Substitutions in a minibinder against FliT

The target is the flagellar protein FliT from Castellaniella sp.

Target sequence: MNSPTHASAPSSPIPEARTLLQYQNIALLSGKMLSLARTYQWDDLLGVYGHYAEAVHDLKDLPSTAPANQHQTRRLLHRTLEHDARLRALLNPEIARLGHLLGHDRRKKSLLRQYGAPQPTPLA

Starting binder sequence: MMTLKEFKRELKKLLKEINGASEDSRDPIRPKLAQRDYLIISYIVDSLGFPFFEIFGANPDFRELRERFFDEFFKEEEKERKK

Backbone model:
């Protein structure tokens, strides 16, 4: 019997591998959302958005990014943000087109308008 | 911002209307399909990013990413103000 109080299980060389894998999954899901938007698959996009939002929420239950992984994690988040920006660039014109087609007065659909309107925030 | 519960309720209501229109040839279905897409896309755009950045908000390792998202999100508001 060796040292019963010292040696726990050997640590993984990448102790936050689960956290890094989660960032990889988030970047993958954001890319999938962009691909689905390009092909107008709105039902599938909504489903993937649900998985994306859940994956982001689950980060709170994972360890902080290890120093060794911060470089790669930052790159994955940068890619996620790029996917998000491109997704918005596709979705905003489509919102405008559909609103015009529907003769939408966003005031008449006030629930969507109220939640979609920018709040007055001190940013400018 | 529409809550997830409110969004699901409105989408379910609209999907019932779409089923009714497909069974009644007098009801035009194309505007309802467009309304479905509008509801989905609007919800996603309104929801995309804000809860995500709130989760990251206290983590200094990702402050740069949050600031970049913040700038991109509000660039459209600045363009509208200048029109």
């Amino acid at each position: 019997m060796n040292s019963p109080t010292h040696a726990s299980a050997p640590s993984s060389p990448i102790p936050e591998a689960r956290t890094l894998l989660q960032y990889q999954n988030i970047a993958l899901l954001s890319g999938k959302m962009l691909s689905l938007a390009r092909t107008y698959q709105w039902d599938d996009l909504l489903g993937v958005y649900g998985h994306y939002a859940e994956a982001v929420h689950d980060l709170k239950d994972l360890p902080s990014t290890a120093p060794a992984n911060q470089h790669q994690t930052r790159r994955l988040l940068h890619r996620t943000l790029e996917h998000d920006a491109r997704l918005r660039a596709l979705l905003n014109p489509e919102i405008a087109r559909l609103g015009h087609l529907l003769g939408h007065d966003r005031r008449k659909k006030s629930l969507l308008r109220q939640y979609g309107a920018p709040q007055p925030t001190p940013l400018a | 911002m529409m809550t997830l519960k409110e969004f699901k309720r409105e989408l379910k209501k609209l999907l019932k209307e779409i089923n009714g229109a497909s069974e009644d040839s007098r009801d035009p279905i194309r505007p309802k399909l467009a309304q479905r897409d509008y509801l989905i896309i609007s919800y996603i755009v309104d929801s995309l990013g804000f809860p995500f950045f709130e989760i990251f908000g206290a983590n200094p390792d990702f402050r740069e990413l949050r600031e970049r998202f913040f700038d991109e999100f509000f660039k459209e508001e600045e363009k509208e103000r200048k029109k």

All structures here are predicted, and every binding outcome is computed from them rather than measured.

The first trial makes Ile41→Met in the starting binder, which is the template until a better design replaces it. Ile41, on the binder's second helix, rests against target Trp42, Leu91, Glu94 and Ile95. In this variant, predicted recognition of the target is about equal to the template's. Methionine keeps those partners and adds target Leu98, while the binder shifts and its Phe56 leaves target Leu77. This largely nonpolar patch seems to accept either side chain.

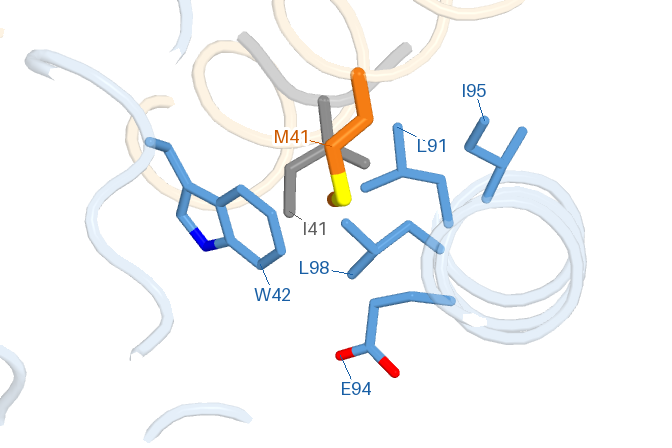
Ile41→Met, with the old side chain gray, the new one orange, and target Trp42, Leu91, Glu94, Ile95 and Leu98 blue. Only one of the repeated predictions is pictured each time, with dashes for its possible hydrogen bonds; the text follows the consensus of the predictions, so the two can differ.

The second trial is Met1→Tyr/Asp46→Lys. The binder's Met1 grazes target Gln114, and its Asp46, on the second helix, has no lasting partner. This variant is predicted to roughly match the template in binding. Neither new residue engages FliT. The binder moves, gaining hydrogen bonds to target His57 and Thr65 but losing contacts with target Leu102 and Leu77, changes that may cancel.

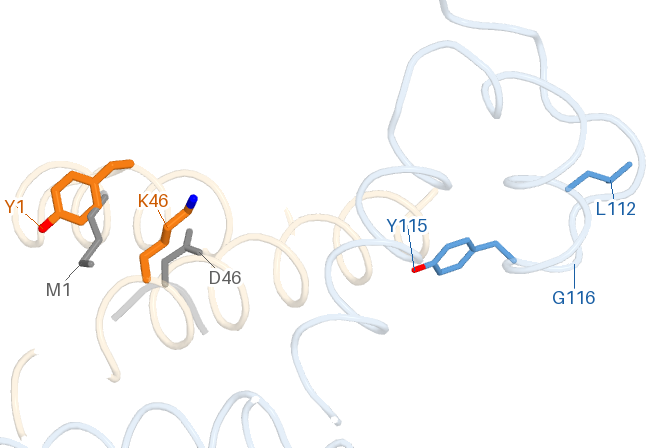
Met1→Tyr/Asp46→Lys, with target Leu112, Tyr115 and Gly116.

The third trial, Glu10→Met, alters a first-helix residue outside the interface. If it were made, binding would probably be little changed. Methionine also finds no partner despite some movement of the binder, so its nonpolar surface presumably goes unused.

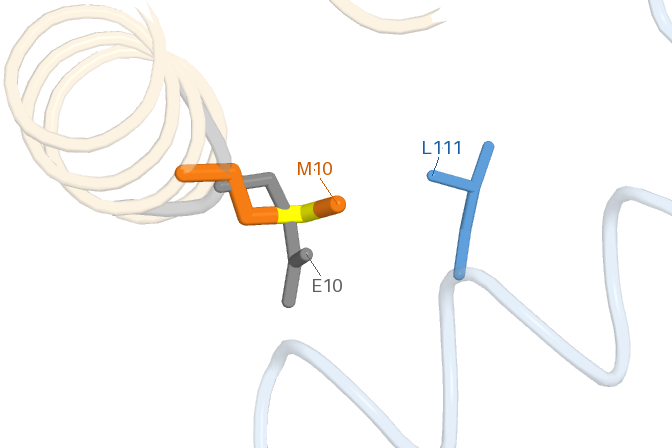
Glu10→Met, with target Leu111.

In the fourth trial, Asp46→Ala/Arg81→Pro replaces the unengaged aspartate and an arginine at the end of the binder's third helix that brushes target Thr121. The pair is about neutral for predicted affinity. Neither replacement holds on to FliT. Proline disrupts helices, but probably has little to disturb so near the chain's end.

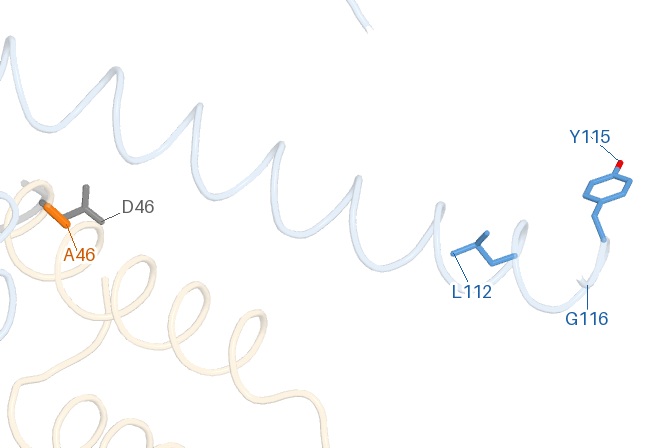
Asp46→Ala, with target Leu112, Tyr115 and Gly116.

The fifth trial is Ile44→Val/Phe69→Glu. Binder Ile44, on the second helix, meets target Leu45, Leu46 and Tyr49, while Phe69, on the third, meets target Leu81. Carrying both substitutions, the binder is expected to attach about as firmly as the template. The smaller valine retains only Tyr49, whereas the glutamate stays against Leu81 and hydrogen-bonds to target His78. That gain may offset the loss, though neither substitution is tested alone.

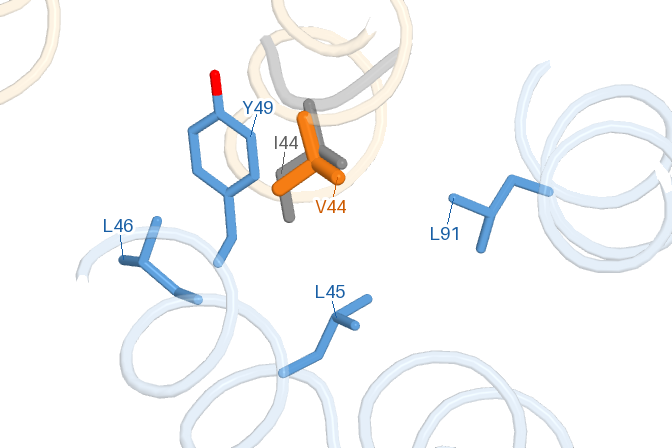
Ile44→Val, with target Leu45, Leu46, Tyr49 and Leu91.

The sixth trial, Met2→Val, changes a residue in the binder's opening loop that has no regular partner. Modelled recognition of FliT is on a par with the template's. Valine is likewise unengaged. As the binder resettles, its Glu54 gains a hydrogen bond to the backbone of target His57 and its Phe56 loses target Leu77, apparently an even exchange.

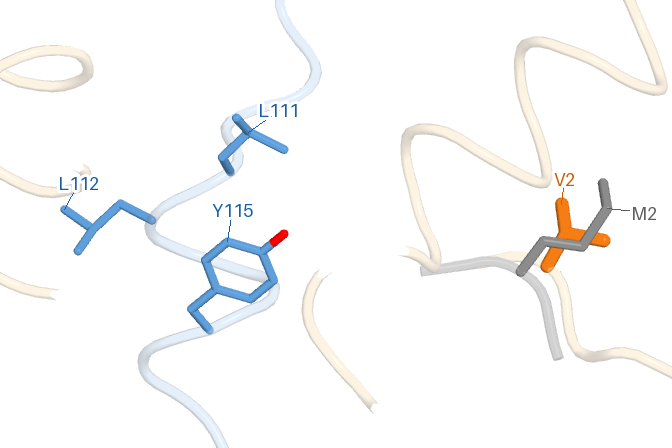
Met2→Val, with target Leu111, Leu112 and Tyr115.

The seventh trial makes Phe52→Tyr on the second helix, where the phenylalanine leans on target Val56. The resulting binder performs much like the template in predicted binding. Tyrosine lies against target Leu81 and Asp84 instead, which suggests that an aromatic ring gains little by trading one set of neighbors for the other.

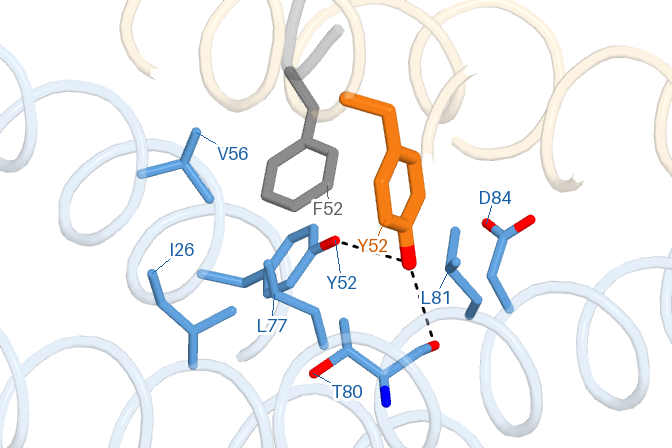
Phe52→Tyr, with target residues including Val56, Leu81 and Asp84.

The eighth trial is Met2→Arg/Phe62→His. Binder Met2 is free of the target, while Phe62, in the loop before the third helix, covers target Thr73 and Leu77. With these substitutions, binding would probably be compromised. The arginine finds no partner, and the histidine, in a rearranged complex, hydrogen-bonds to target Lys60. Losing the phenyl ring's nonpolar contact is the likelier cause, but the two effects are not separated.

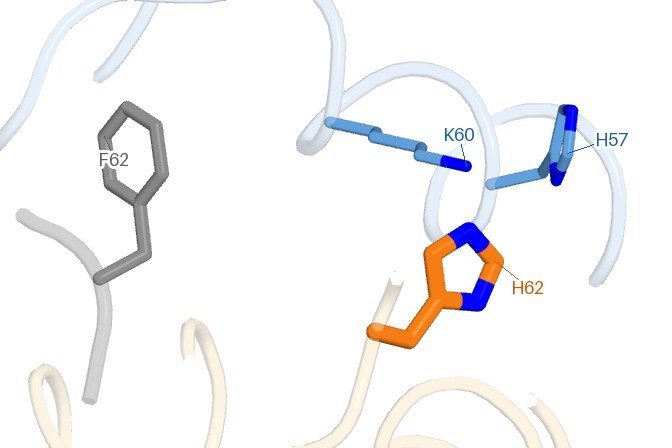
Phe62→His, with target His57 and Lys60 and the old binder superimposed on the new pose.

The ninth trial is Phe52→Ala/Leu65→Phe. Binder Phe52 touches target Val56, and Leu65, on the third helix, touches target Leu77. Together the substitutions leave computed affinity essentially unchanged. Alanine no longer reaches FliT, while the new phenylalanine keeps Leu77 and adds target Arg74. Either one change compensates for the other, or the ring at binder position 52 contributes little.

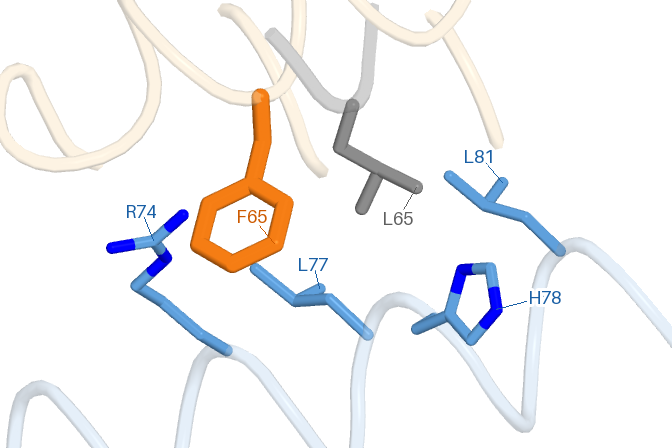
Leu65→Phe, with target Arg74, Leu77, His78 and Leu81.

The tenth trial, Glu64→Trp/Arg68→Trp, replaces two third-helix residues that make no persistent contact with FliT. Carrying the pair, the binder is predicted to attach less firmly than the template. It sits differently, yet neither tryptophan engages the target, so the contacts do not explain the loss. Bulky rings in place of charged surface residues may unsettle the helix.

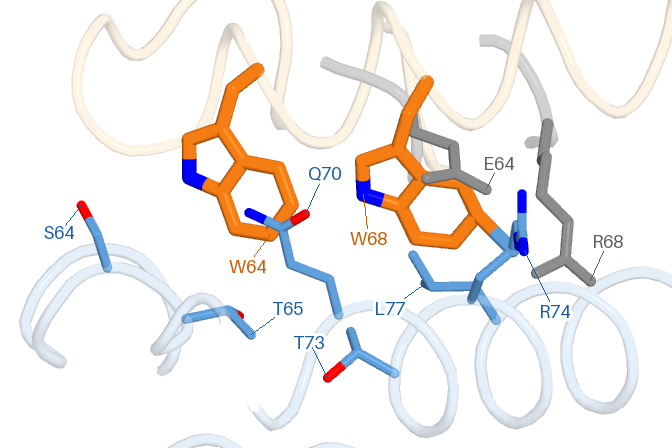
Glu64→Trp/Arg68→Trp, with target residues including Gln70, Arg74 and Leu77 and the old binder superimposed on the new pose.

The eleventh trial makes Glu76→Tyr/Arg81→Ile on the third helix, where Glu76 is unengaged and Arg81 only skims target Thr121. In this variant, predicted recognition is comparable to the template's. Tyrosine reaches target Arg88 and Ala89, isoleucine has no partner, and binder Phe56 slips off target Leu77. Extending the interface here seems to bring no net benefit.

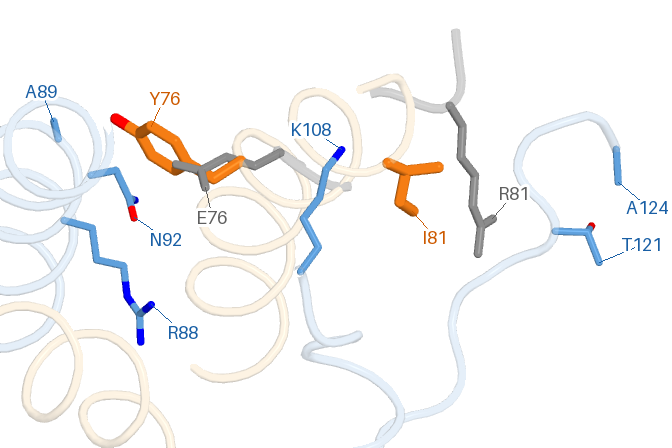
Glu76→Tyr/Arg81→Ile, with target residues including Arg88, Ala89 and Thr121.

The twelfth trial is Glu10→Ile/Leu48→Asp. Binder Glu10 lies outside the interface, while Leu48, on the second helix, nestles among target Tyr49, Asp84, Leu87 and Arg88. This binder falls far short of the template in predicted binding. It cannot be placed reliably on FliT, so its contacts are unknown. Since position 10 tolerates methionine, suspicion falls on the aspartate, which would bury a negative charge near target Asp84, although no variant isolates it.

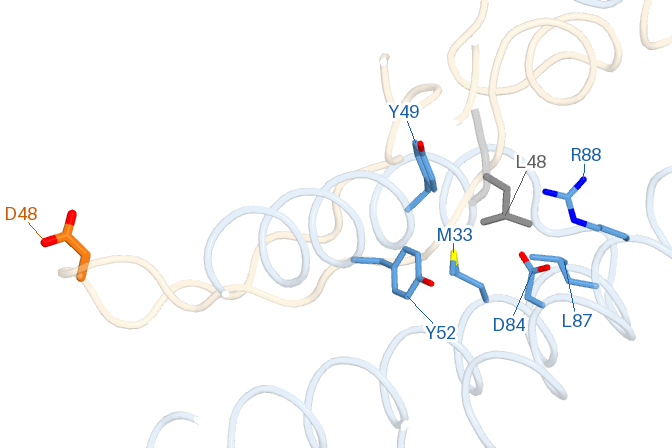
Leu48→Asp superimposed on the template's pose, with target residues including Tyr49, Asp84, Leu87 and Arg88.

The thirteenth trial is Phe56→Tyr/Arg68→Ser. Binder Phe56, late in the second helix, touches target Leu77, and binder Arg68 has no stable partner. If both were replaced this way, binding would probably be much the same. Neither new residue engages FliT, suggesting that the contact made by Phe56 is dispensable.

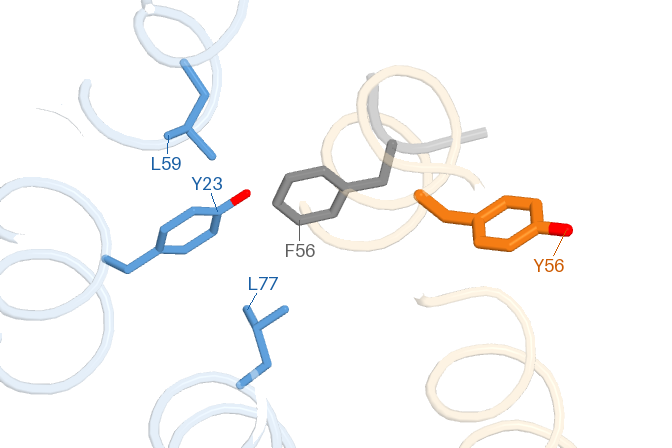
Phe56→Tyr, with target Tyr23, Leu59 and Leu77.

The fourteenth trial, Asp46→His/Phe56→Tyr, changes the binder's unengaged aspartate along with that same ring beside target Leu77. The combination reduces predicted affinity relative to the template. The binder is displaced, and neither new side chain settles on FliT. Because the tyrosine is tolerated in the previous pairing, histidine is the likelier cause, though the contacts reveal no mechanism.

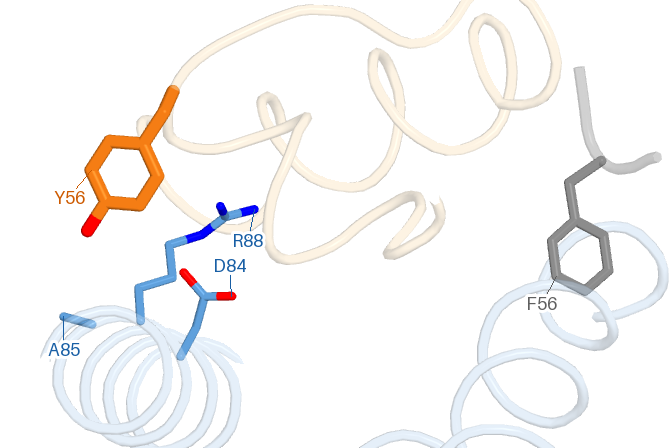
Phe56→Tyr, with target Asp84, Ala85 and Arg88 and the old binder superimposed on the new pose.

The fifteenth trial makes Asp37→Arg on the second helix, where the aspartate lies against target Trp42. With this charge reversal, the binder is expected to hold about as firmly as the template. Arginine keeps Trp42 and adds target Leu98, but approaches the positive charge of target Arg97. Repulsion may cancel the added contact, and gains and losses elsewhere blur the picture.

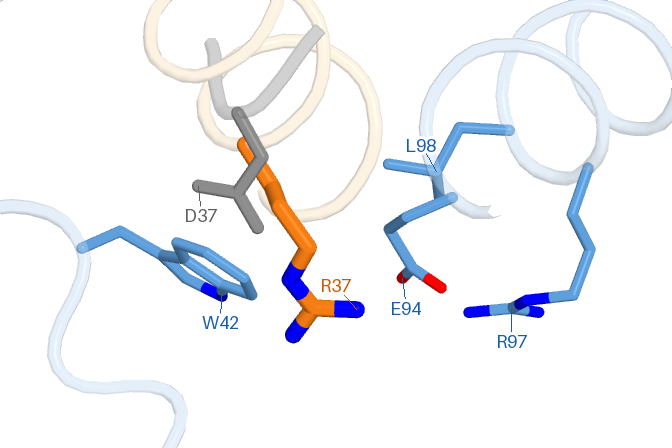
Asp37→Arg, with target Trp42, Glu94, Arg97 and Leu98.

The sixteenth trial, Phe52→Gln, swaps the ring beside target Val56 for a flexible polar side chain. Computed recognition of FliT is about level with the template's. Glutamine meets target Asp84, and binder Pro51 moves against target Tyr49 and Ala53. These contacts seem only to make up for the one given up.

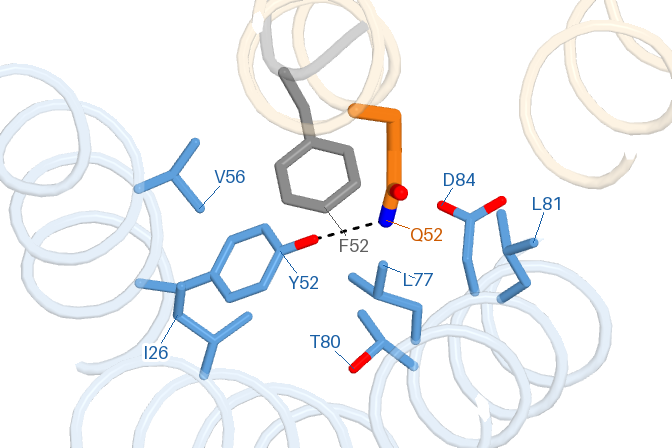
Phe52→Gln, with target residues including Val56, Leu81 and Asp84.

The seventeenth trial makes Asp46→Leu alone, at a binder position with no sustained contact. This variant is predicted to underperform the template in binding. The binder moves, but leucine gains no partner, so direct contacts leave the result unexplained. Lysine and alanine are tolerated here in paired substitutions, which points to something about leucine rather than a need for negative charge.

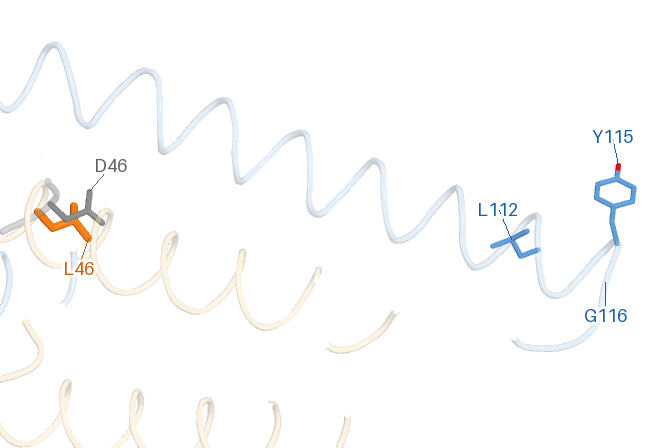
Asp46→Leu, with target Leu112, Tyr115 and Gly116.

The eighteenth trial is Phe52→Met, again replacing the ring that touches target Val56. If it were made, binding would probably be improved, and this variant becomes the template. Methionine rests against target Leu81. As the binder resettles, its Pro51 meets target Ala53, its Glu54 hydrogen-bonds to the backbone of target His57, and its Phe56 leaves target Leu77. Tyrosine also reaches Leu81 without benefit, so the advantage may lie in a side chain that is more pliable than a ring, longer than alanine and less polar than glutamine.

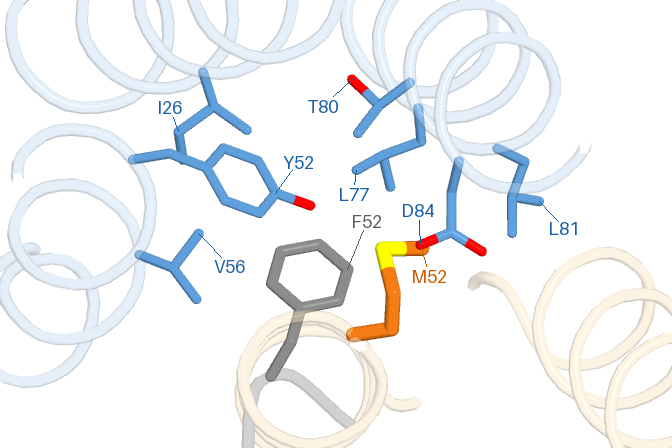
Phe52→Met, with target residues including Val56, Leu81 and Asp84.

The nineteenth trial adds Ala34→Glu/Arg66→Phe to the new template. Here binder Ala34, on the second helix, only grazes target Leu98 and Leu102, and Arg66, on the third, is unengaged. The pair enhances predicted affinity and is carried forward. Glutamate lies along target Leu98 and Leu101, presumably using its methylene groups, and phenylalanine covers target Leu81. Elsewhere, binder Asn59 takes over from Ile55 at target Leu77, binder Phe56 leaves target Leu81, and binder Glu54 loses its bond to the target backbone. Better burial of the target's leucines is a plausible reason, but neither substitution can be credited alone.

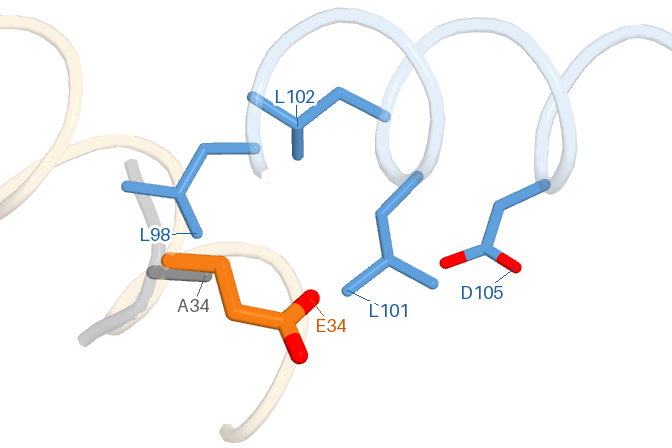
Ala34→Glu, with target Leu98, Leu101, Leu102 and Asp105.

The best design overall carries Ala34→Glu/Phe52→Met/Arg66→Phe. It is predicted to bind far better than the starting binder, and its interface is modelled with confidence.

Final binder sequence: MMTLKEFKRELKKLLKEINGASEDSRDPIRPKLEQRDYLIISYIVDSLGFPMFEIFGANPDFRELFERFFDEFFKEEEKERKK

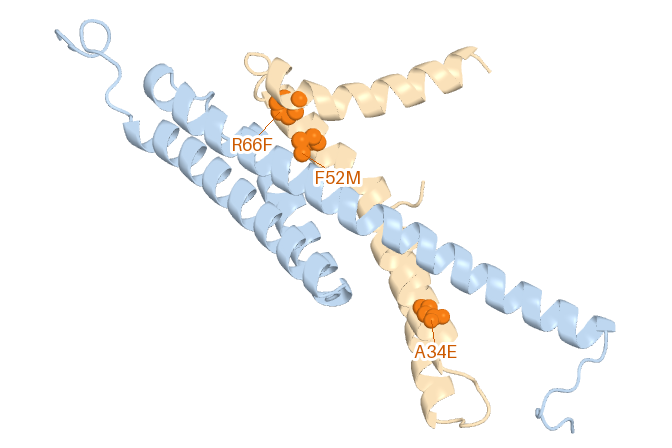
The final complex, with FliT pale blue, the binder pale orange, and the side chains that differ from the start as orange spheres.

The predictions favor a binder that lays a mostly nonpolar helical face along FliT's helices. Binder Tyr38, Ile40, Ile41, Ile44 and Val45 cover the target surface running from Trp42 and Leu46 to Leu91, Ile95 and Leu102, and the tolerance of methionine at binder position 41 suggests some freedom of shape. Binder Leu48, between target Tyr49, Leu87 and Arg88, appears best kept hydrophobic, as does binder Phe62 beside target Leu77.

The predicted gains come from a flexible nonpolar methionine at binder position 52, against target Leu81, and from the joint addition of a phenyl ring at 66 and a longer side chain, glutamate, at 34, both against target leucines. Polar links complete the final model, with binder Ser47, Glu54 and Asn59 hydrogen-bonding to target Tyr49, His57 and Tyr23 respectively, and binder Glu64 forming a salt bridge with target Arg74, though their individual worth is untested.

The predictions disfavor leucine at binder position 46. On the evidence of paired substitutions, they also argue against histidine at 46 or 62, tryptophans at 64 and 68 together, and above all aspartate at 48. Added contacts alone often leave predicted binding unchanged, so the favored course is to preserve the nonpolar face and refine its fit around the target's leucines.